Shaping a nanobody against a LuxR-type helix-turn-helix protein

The starting design is a 117-residue nanobody (VHH) that meets its target with all three CDR loops and part of its framework. That target is an HTH LuxR-type domain-containing protein from Alcaligenaceae, possibly just one domain of it. Every structure here is modeled, and every effect on binding is a prediction, not a measurement.

Target sequence: MPEQTSLELIRKTSNSPLTSRQTQCLYWASIGKTSREMGQILTISESTANYHVREACTKLGVHSRQAGIVKAMSAGYLPHYNSKITD

Starting nanobody: QVQLQESGGGLVQAGGSLRLSCKASGIILRIYTTTWYRQAPGKERELVALINTKGLAETVDSVKGRFTISRDNVQNTVYLEMNNLKPEDTAVYYCNADNDKLRVEYWGQGTQVTVSS

The two are predicted to dock like this:
Amino acid sequence: MPEQTSLELIRKTSNSPLTSRQTQCLYWASIGKTSREMGQILTISESTANYHVREACTKLGVHSRQAGIVKAMSAGYLPHYNSKITD
Amino acid sequence: QVQLQESGGGLVQAGGSLRLSCKASGIILRIYTTTWYRQAPGKERELVALINTKGLAETVDSVKGRFTISRDNVQNTVYLEMNNLKPEDTAVYYCNADNDKLRVEYWGQGTQVTVSS
């Protein structure tokens, strides 16, 4: 019983402070999508995409999109094979 | 009460195929961005593919050409067709439904996919 509960928490819980939307915005940005393109992908406005990136950066303690992407990647919050996305 | 139920996982040989389903009750997936995530042991949950409310599908590069996401609005179900599976695709696959305007997000319980070499 405790083992089942722990597995469920692991499967439904993340170490990341980011919401799914914030994570998605940073991921798409990390592979070169503009905020307009992110909005098309996520069916949100460009300004809403920018908002999610800014909020993600605030949560990560950084002040630029690039720093947000780097911080999220190094912390393991974004999908990657590690050497592909560093810039 | 909202529920996302994943199914279709299992054990498959490398090179094989599986089709995952995410069936929803309590919400209509057509007005949600539906995303498949996966989580391998010891790793963070990662994006795999999504389909938005307009039917636009996107996949991450690592599975592009092998995985296809689609939505059946009549069955209120989103599918992930996985072809040419590799051992590195082994993970628990989760369905997520998200609507930014309504500020709601729902998760399924996950379905295990295991790819043996």

Numbering is sequential along each chain, with no antibody scheme. The binder's L47, L50 and E58 cover a hydrophobic patch formed by target Y27, W28 and I41. Binder T35 and Y37 hydrogen bond to target Q24, while T33 and N52 bond to the target backbone across Q40 to L42. In CDR3, D98 and D100 form salt bridges with target R21. Each variant modifies the baseline, the best design so far, and substitutions always refer to the binder.

1. E58F with D100E is predicted to stabilize the complex. In CDR2, F58 keeps glutamate's contacts with target W28 and I41, and an aromatic ring plausibly suits those greasy neighbors better. In CDR3, the longer E100 retains its contacts with target R21, I44 and H52 and also reaches T48. Binder N52 loses a hydrogen bond to target T43. Both substitutions enter the baseline.

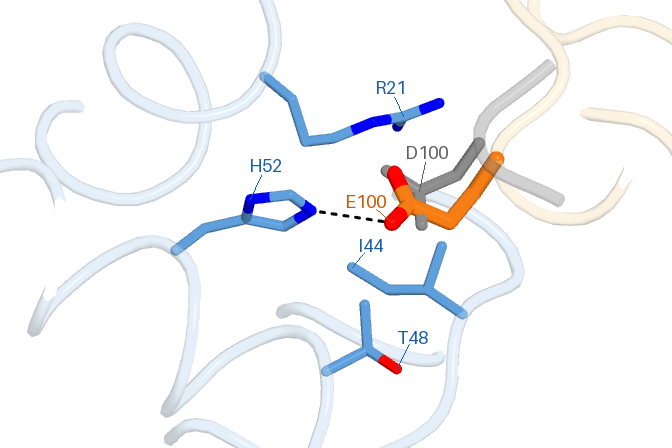
D100E beside target R21, I44, T48 and H52, with the old side chain gray, the new one orange and target residues blue. Throughout, dashed lines are the polar contacts of just the one model drawn; the description keeps to bonds found in a majority of the models.

2. Computationally, the binder carrying A57S and T59D binds comparably to the baseline. Neither CDR2 position had a steady contact before. S57 still has none and D59 only grazes target W28, so the interface gains little. The baseline stays.

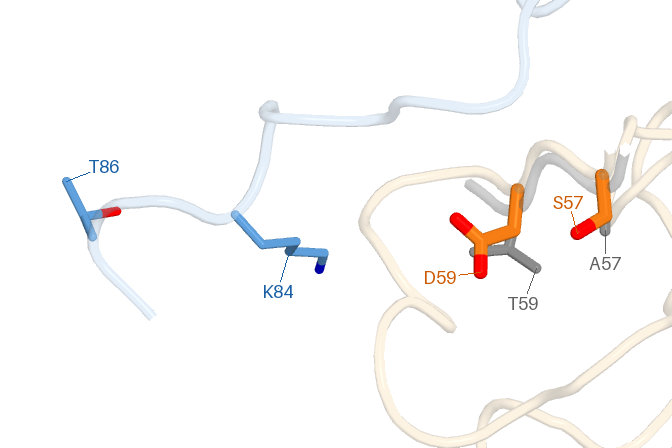
T59D and A57S with target K84 and T86.

3. T35H with L56R makes for a much worse predicted binder, with no reliable placement on the target. L56 had no lasting contact, but T35 in CDR1 bonded to target Q24. Histidine may be too bulky to preserve that bond, though the new arginine could also contribute.

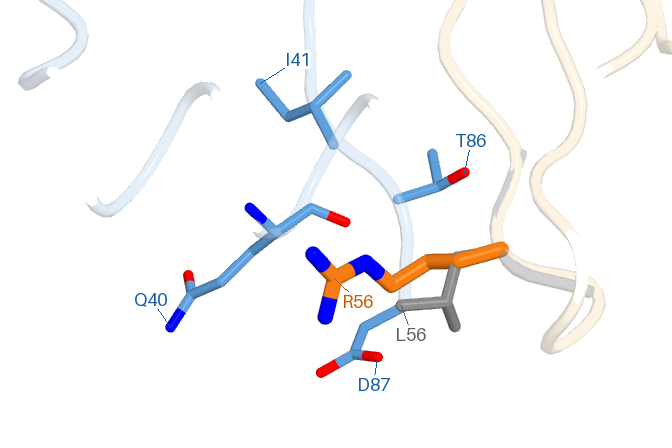
L56R overlaid on the baseline pose, near target Q40, I41, T86 and D87.

4. If the binder takes on L50V and E100L, its engagement will likely be severely impaired, and the model cannot settle on a pose. Valine shortens the CDR2 side chain resting against target W28 and I41. Leucine at 100 can neither pair with target R21 nor hydrogen bond to H52. Either change could be responsible.

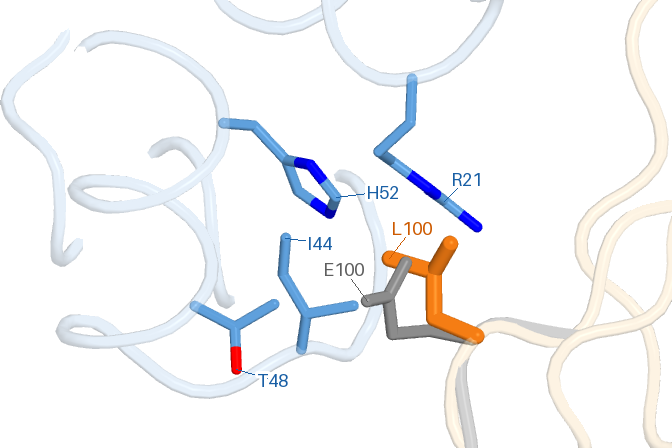
E100L overlaid on the baseline pose, among target R21, I44, T48 and H52.

5. Together, T35Y, L50Y and T53Q are predicted to destabilize the complex greatly, leaving its arrangement uncertain. Large rings replace both the threonine bonded to target Q24 and the leucine against W28 and I41, so crowding is a reasonable guess. T53, in CDR2, only brushed target T43.

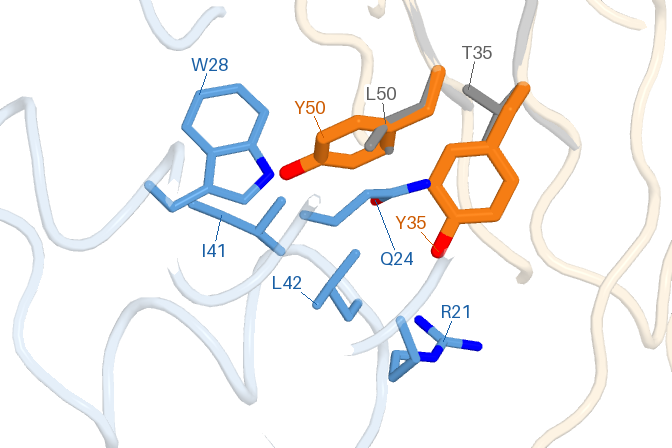
L50Y and T35Y overlaid on the baseline pose, with target R21, Q24, W28, I41 and L42.

6. Computationally, the binder carrying N52V and D98E compares very unfavorably with the baseline and has no dependable pose. Valine lacks the amide that let N52, in CDR2, bond to the backbone of target Q40 and I41. Glutamate keeps the charge of D98, but its extra length may misalign the salt bridge with target R21.

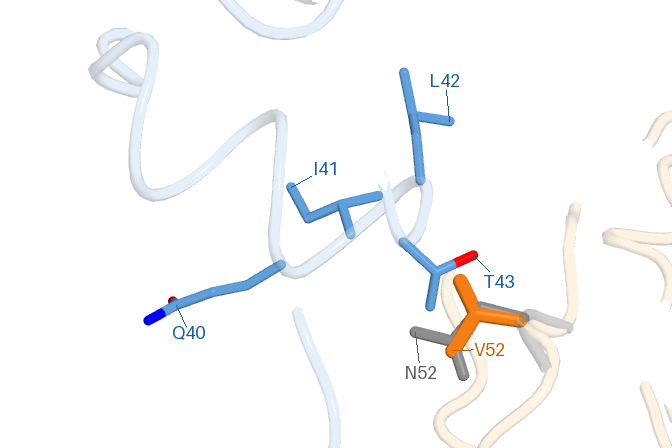
N52V overlaid on the baseline pose, beside target Q40, I41, L42 and T43.

7. F58L with E105Q makes for a far poorer binder in the model, which cannot place it with confidence. Leucine offers target W28 and I41 less flat surface than phenylalanine. Glutamine removes the charge from the CDR3 residue bonded to target S20. Both changes look mild, and their effects cannot be separated.

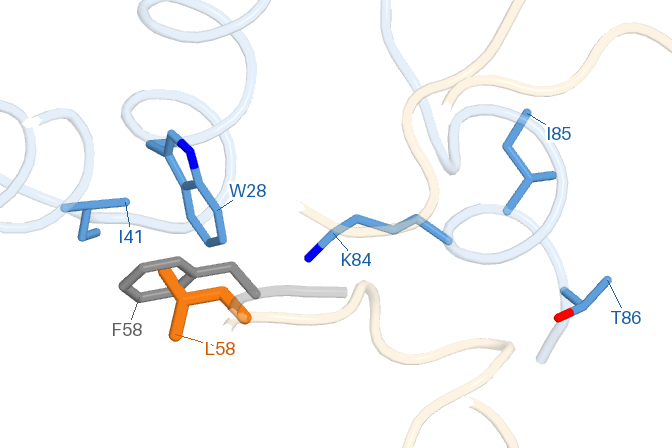
F58L with target W28, I41, K84, I85 and T86.

8. With T33V, L50Q and F58M, engagement will likely be badly impaired, and no trustworthy pose emerges. In the baseline, T33 only skims target R21, L42 and T43. The other two substitutions put a polar amide and a flexible chain where leucine and phenylalanine met target W28 and I41, which may weaken that hydrophobic contact.

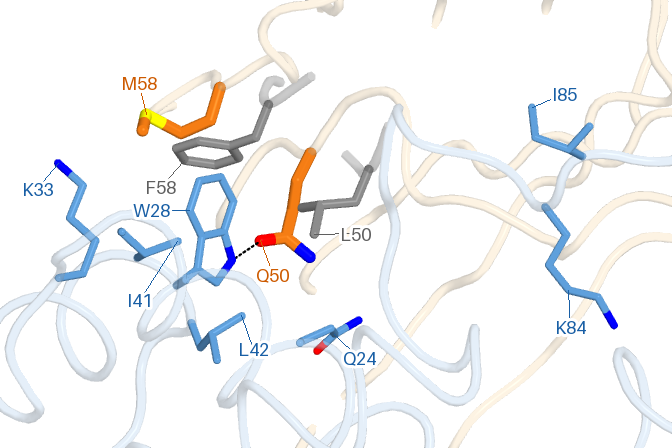
L50Q and F58M with target residues including Q24, W28, I41 and L42.

9. T35I with T53V is expected to destabilize the complex sharply, leaving no convincing pose. Each trades a hydroxyl for hydrocarbon. T53 hardly met target T43, whereas T35 bonded to target Q24, so position 35 is the likelier cause.

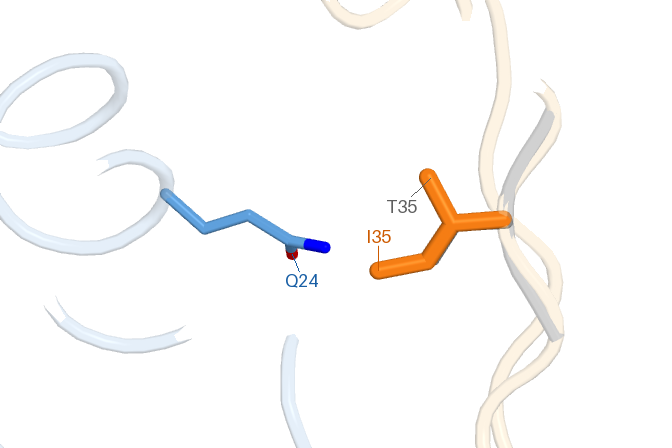
T35I overlaid on the baseline pose, next to target Q24.

10. Computationally, the binder carrying I31R and T33L compares very favorably with the baseline. In CDR1, L33 settles against target L42, replacing threonine's glancing contacts with a hydrophobic pairing. Position 31 has no steady contact before or after, and framework D61 gains a backbone hydrogen bond to target Y27. Leucine is the more visible explanation, but it is not tested alone. Both substitutions are carried forward.

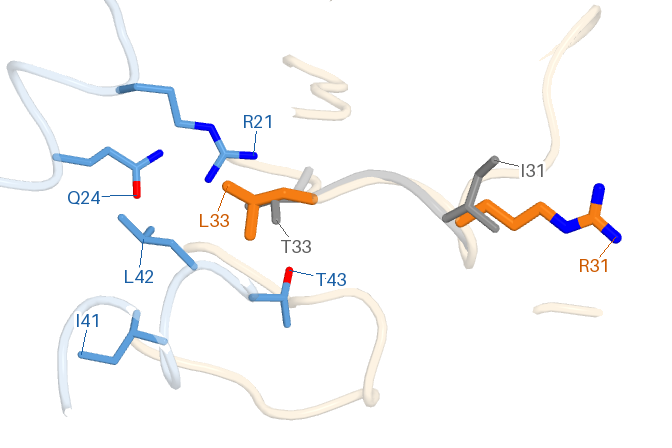
T33L and I31R with target R21, Q24, I41, L42 and T43.

11. L33I, N99S and E100D make for a much worse predicted binder. I33 still meets target L42, but S99 loses asparagine's faint touch on target R21. D100 keeps its bonds to target R21 and H52 but no longer reaches T48. Elsewhere, binder T53 gains a hydrogen bond to target T43, while E44 and D61 lose contacts with target S14 and Y27, respectively. These scattered changes suggest a shifted fit, and the baseline stays.

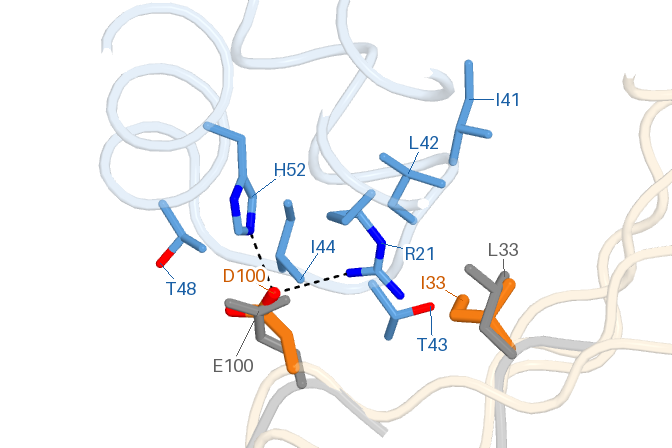
E100D and L33I with target residues including R21, L42, T48 and H52.

12. If the binder takes on L56D, N99S and R103N, its engagement will likely be enhanced. In CDR3, S99 now makes a backbone hydrogen bond to target R21, and N103 bonds to R21 too, where arginine had no steady contact. Removing a positive charge near that target arginine may also help. Position 56 remains out of contact, and binder L47 loses its contact with target Q24. N99S also appears in variant 11, so its effect may depend on its company. All three join the baseline.

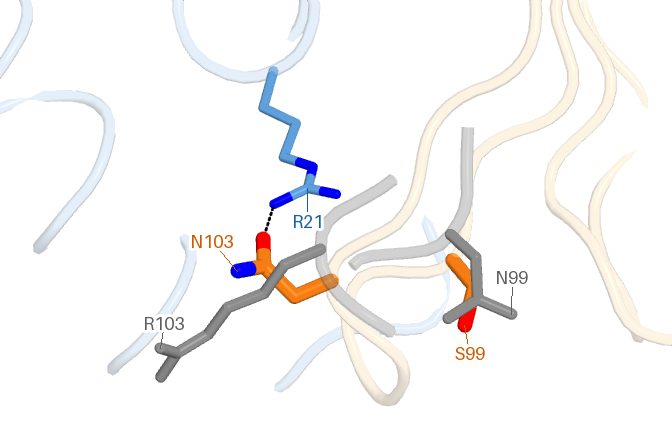
N99S and R103N beside target R21.

13. T53I with D98G is predicted to destabilize the complex substantially. I53 improves on threonine's light touch, resting against target T43 and making a backbone hydrogen bond to it. But G98 gives up the salt bridge to target R21, and binder S99 loses its bond there too. The losses around R21 appear to outweigh the gain.

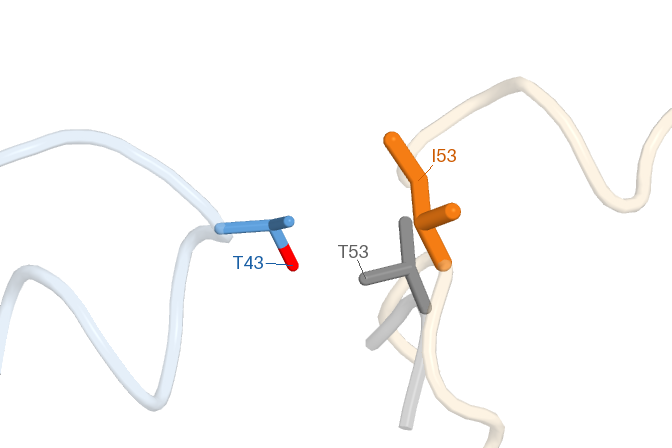
T53I beside target T43.

14. Computationally, the binder carrying L33T and E100D, both starting residues, binds far less favorably than the baseline. T33 trades hydrophobic contact with target L42 for a hydrogen bond to its backbone. D100 keeps the salt bridge with target R21 but falls short of T48. Polar bonds alone seem not to make up for the lost surface.

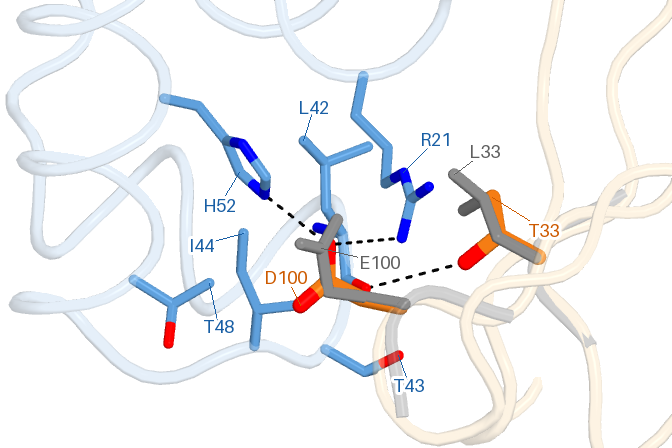
E100D and L33T, with the old binder overlaid on the new pose, near target R21, L42, T48 and H52.

15. F58E with E100D makes for a far weaker predicted binder. E58 still lies against target W28 and I41, but puts a charge on that nonpolar patch. D100 loses both the contact with target T48 and the salt bridge to R21, and binder N103 lets go of R21 too. Undoing this pair supports the result of variant 1 without dividing the credit.

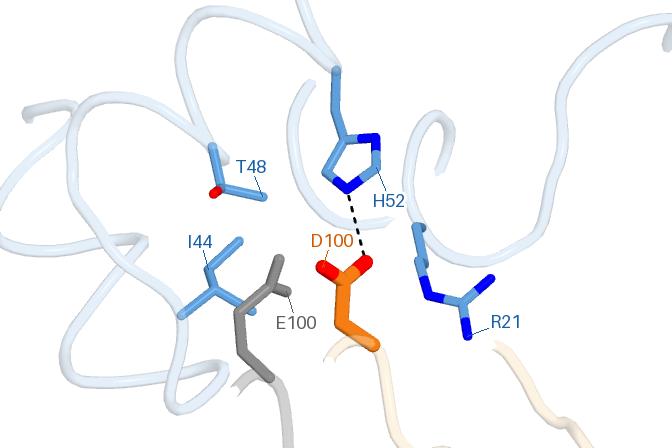
E100D with target R21, I44, T48 and H52.

16. With T35L and S99G, engagement will likely be greatly impaired, and the pose becomes unreliable. Leucine cannot make threonine's hydrogen bond to target Q24. Glycine could in principle keep the backbone bond to target R21, but may make CDR3 too flexible. The baseline stays.

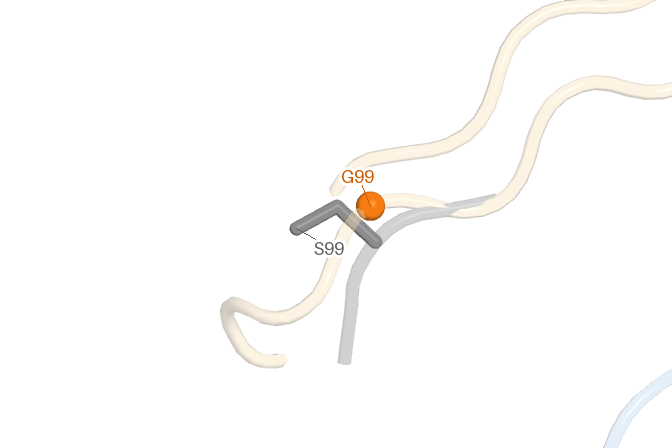
S99G overlaid on the baseline pose, with no target residue close enough to draw.

The best design overall is variant 12, which carries I31R, T33L, L56D, E58F, N99S, D100E and R103N. It is predicted to bind far better than the start, although its modeled interface is only moderately confident.

Final nanobody: QVQLQESGGGLVQAGGSLRLSCKASGIILRRYLTTWYRQAPGKERELVALINTKGDAFTVDSVKGRFTISRDNVQNTVYLEMNNLKPEDTAVYYCNADSEKLNVEYWGQGTQVTVSS

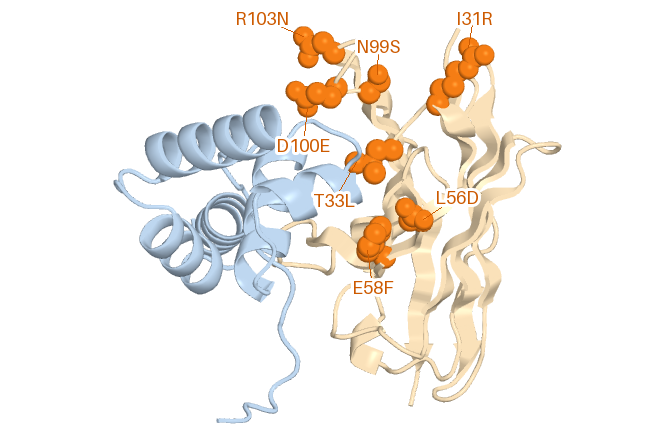
The final complex, with the target pale blue, the binder pale orange and side chains that differ from the start as orange spheres.

What does this target want from a binder? Since substitutions always come in groups, each preference is an inference. Around target R21, the predictions favor an acidic and polar CDR3: aspartate at 98, a glutamate at 100 long enough to reach target T48, and S99 and N103 adding hydrogen bonds. On the hydrophobic surface, they favor leucine at 50 and phenylalanine at 58 against target W28 and I41, and leucine at 33 against target L42.

They also favor keeping the binder's polar anchors: a small threonine at 35 for target Q24, asparagine at 52 for the backbone of target Q40 and I41, and glutamate at 105 for target S20. Framework Y37, E44, E46, L47 and V60 contribute contacts but are never varied. The changes to avoid, according to the predictions, are larger or nonpolar residues at 35, departures from leucine at 50, removing either acid that faces target R21, and shortening the one at 100.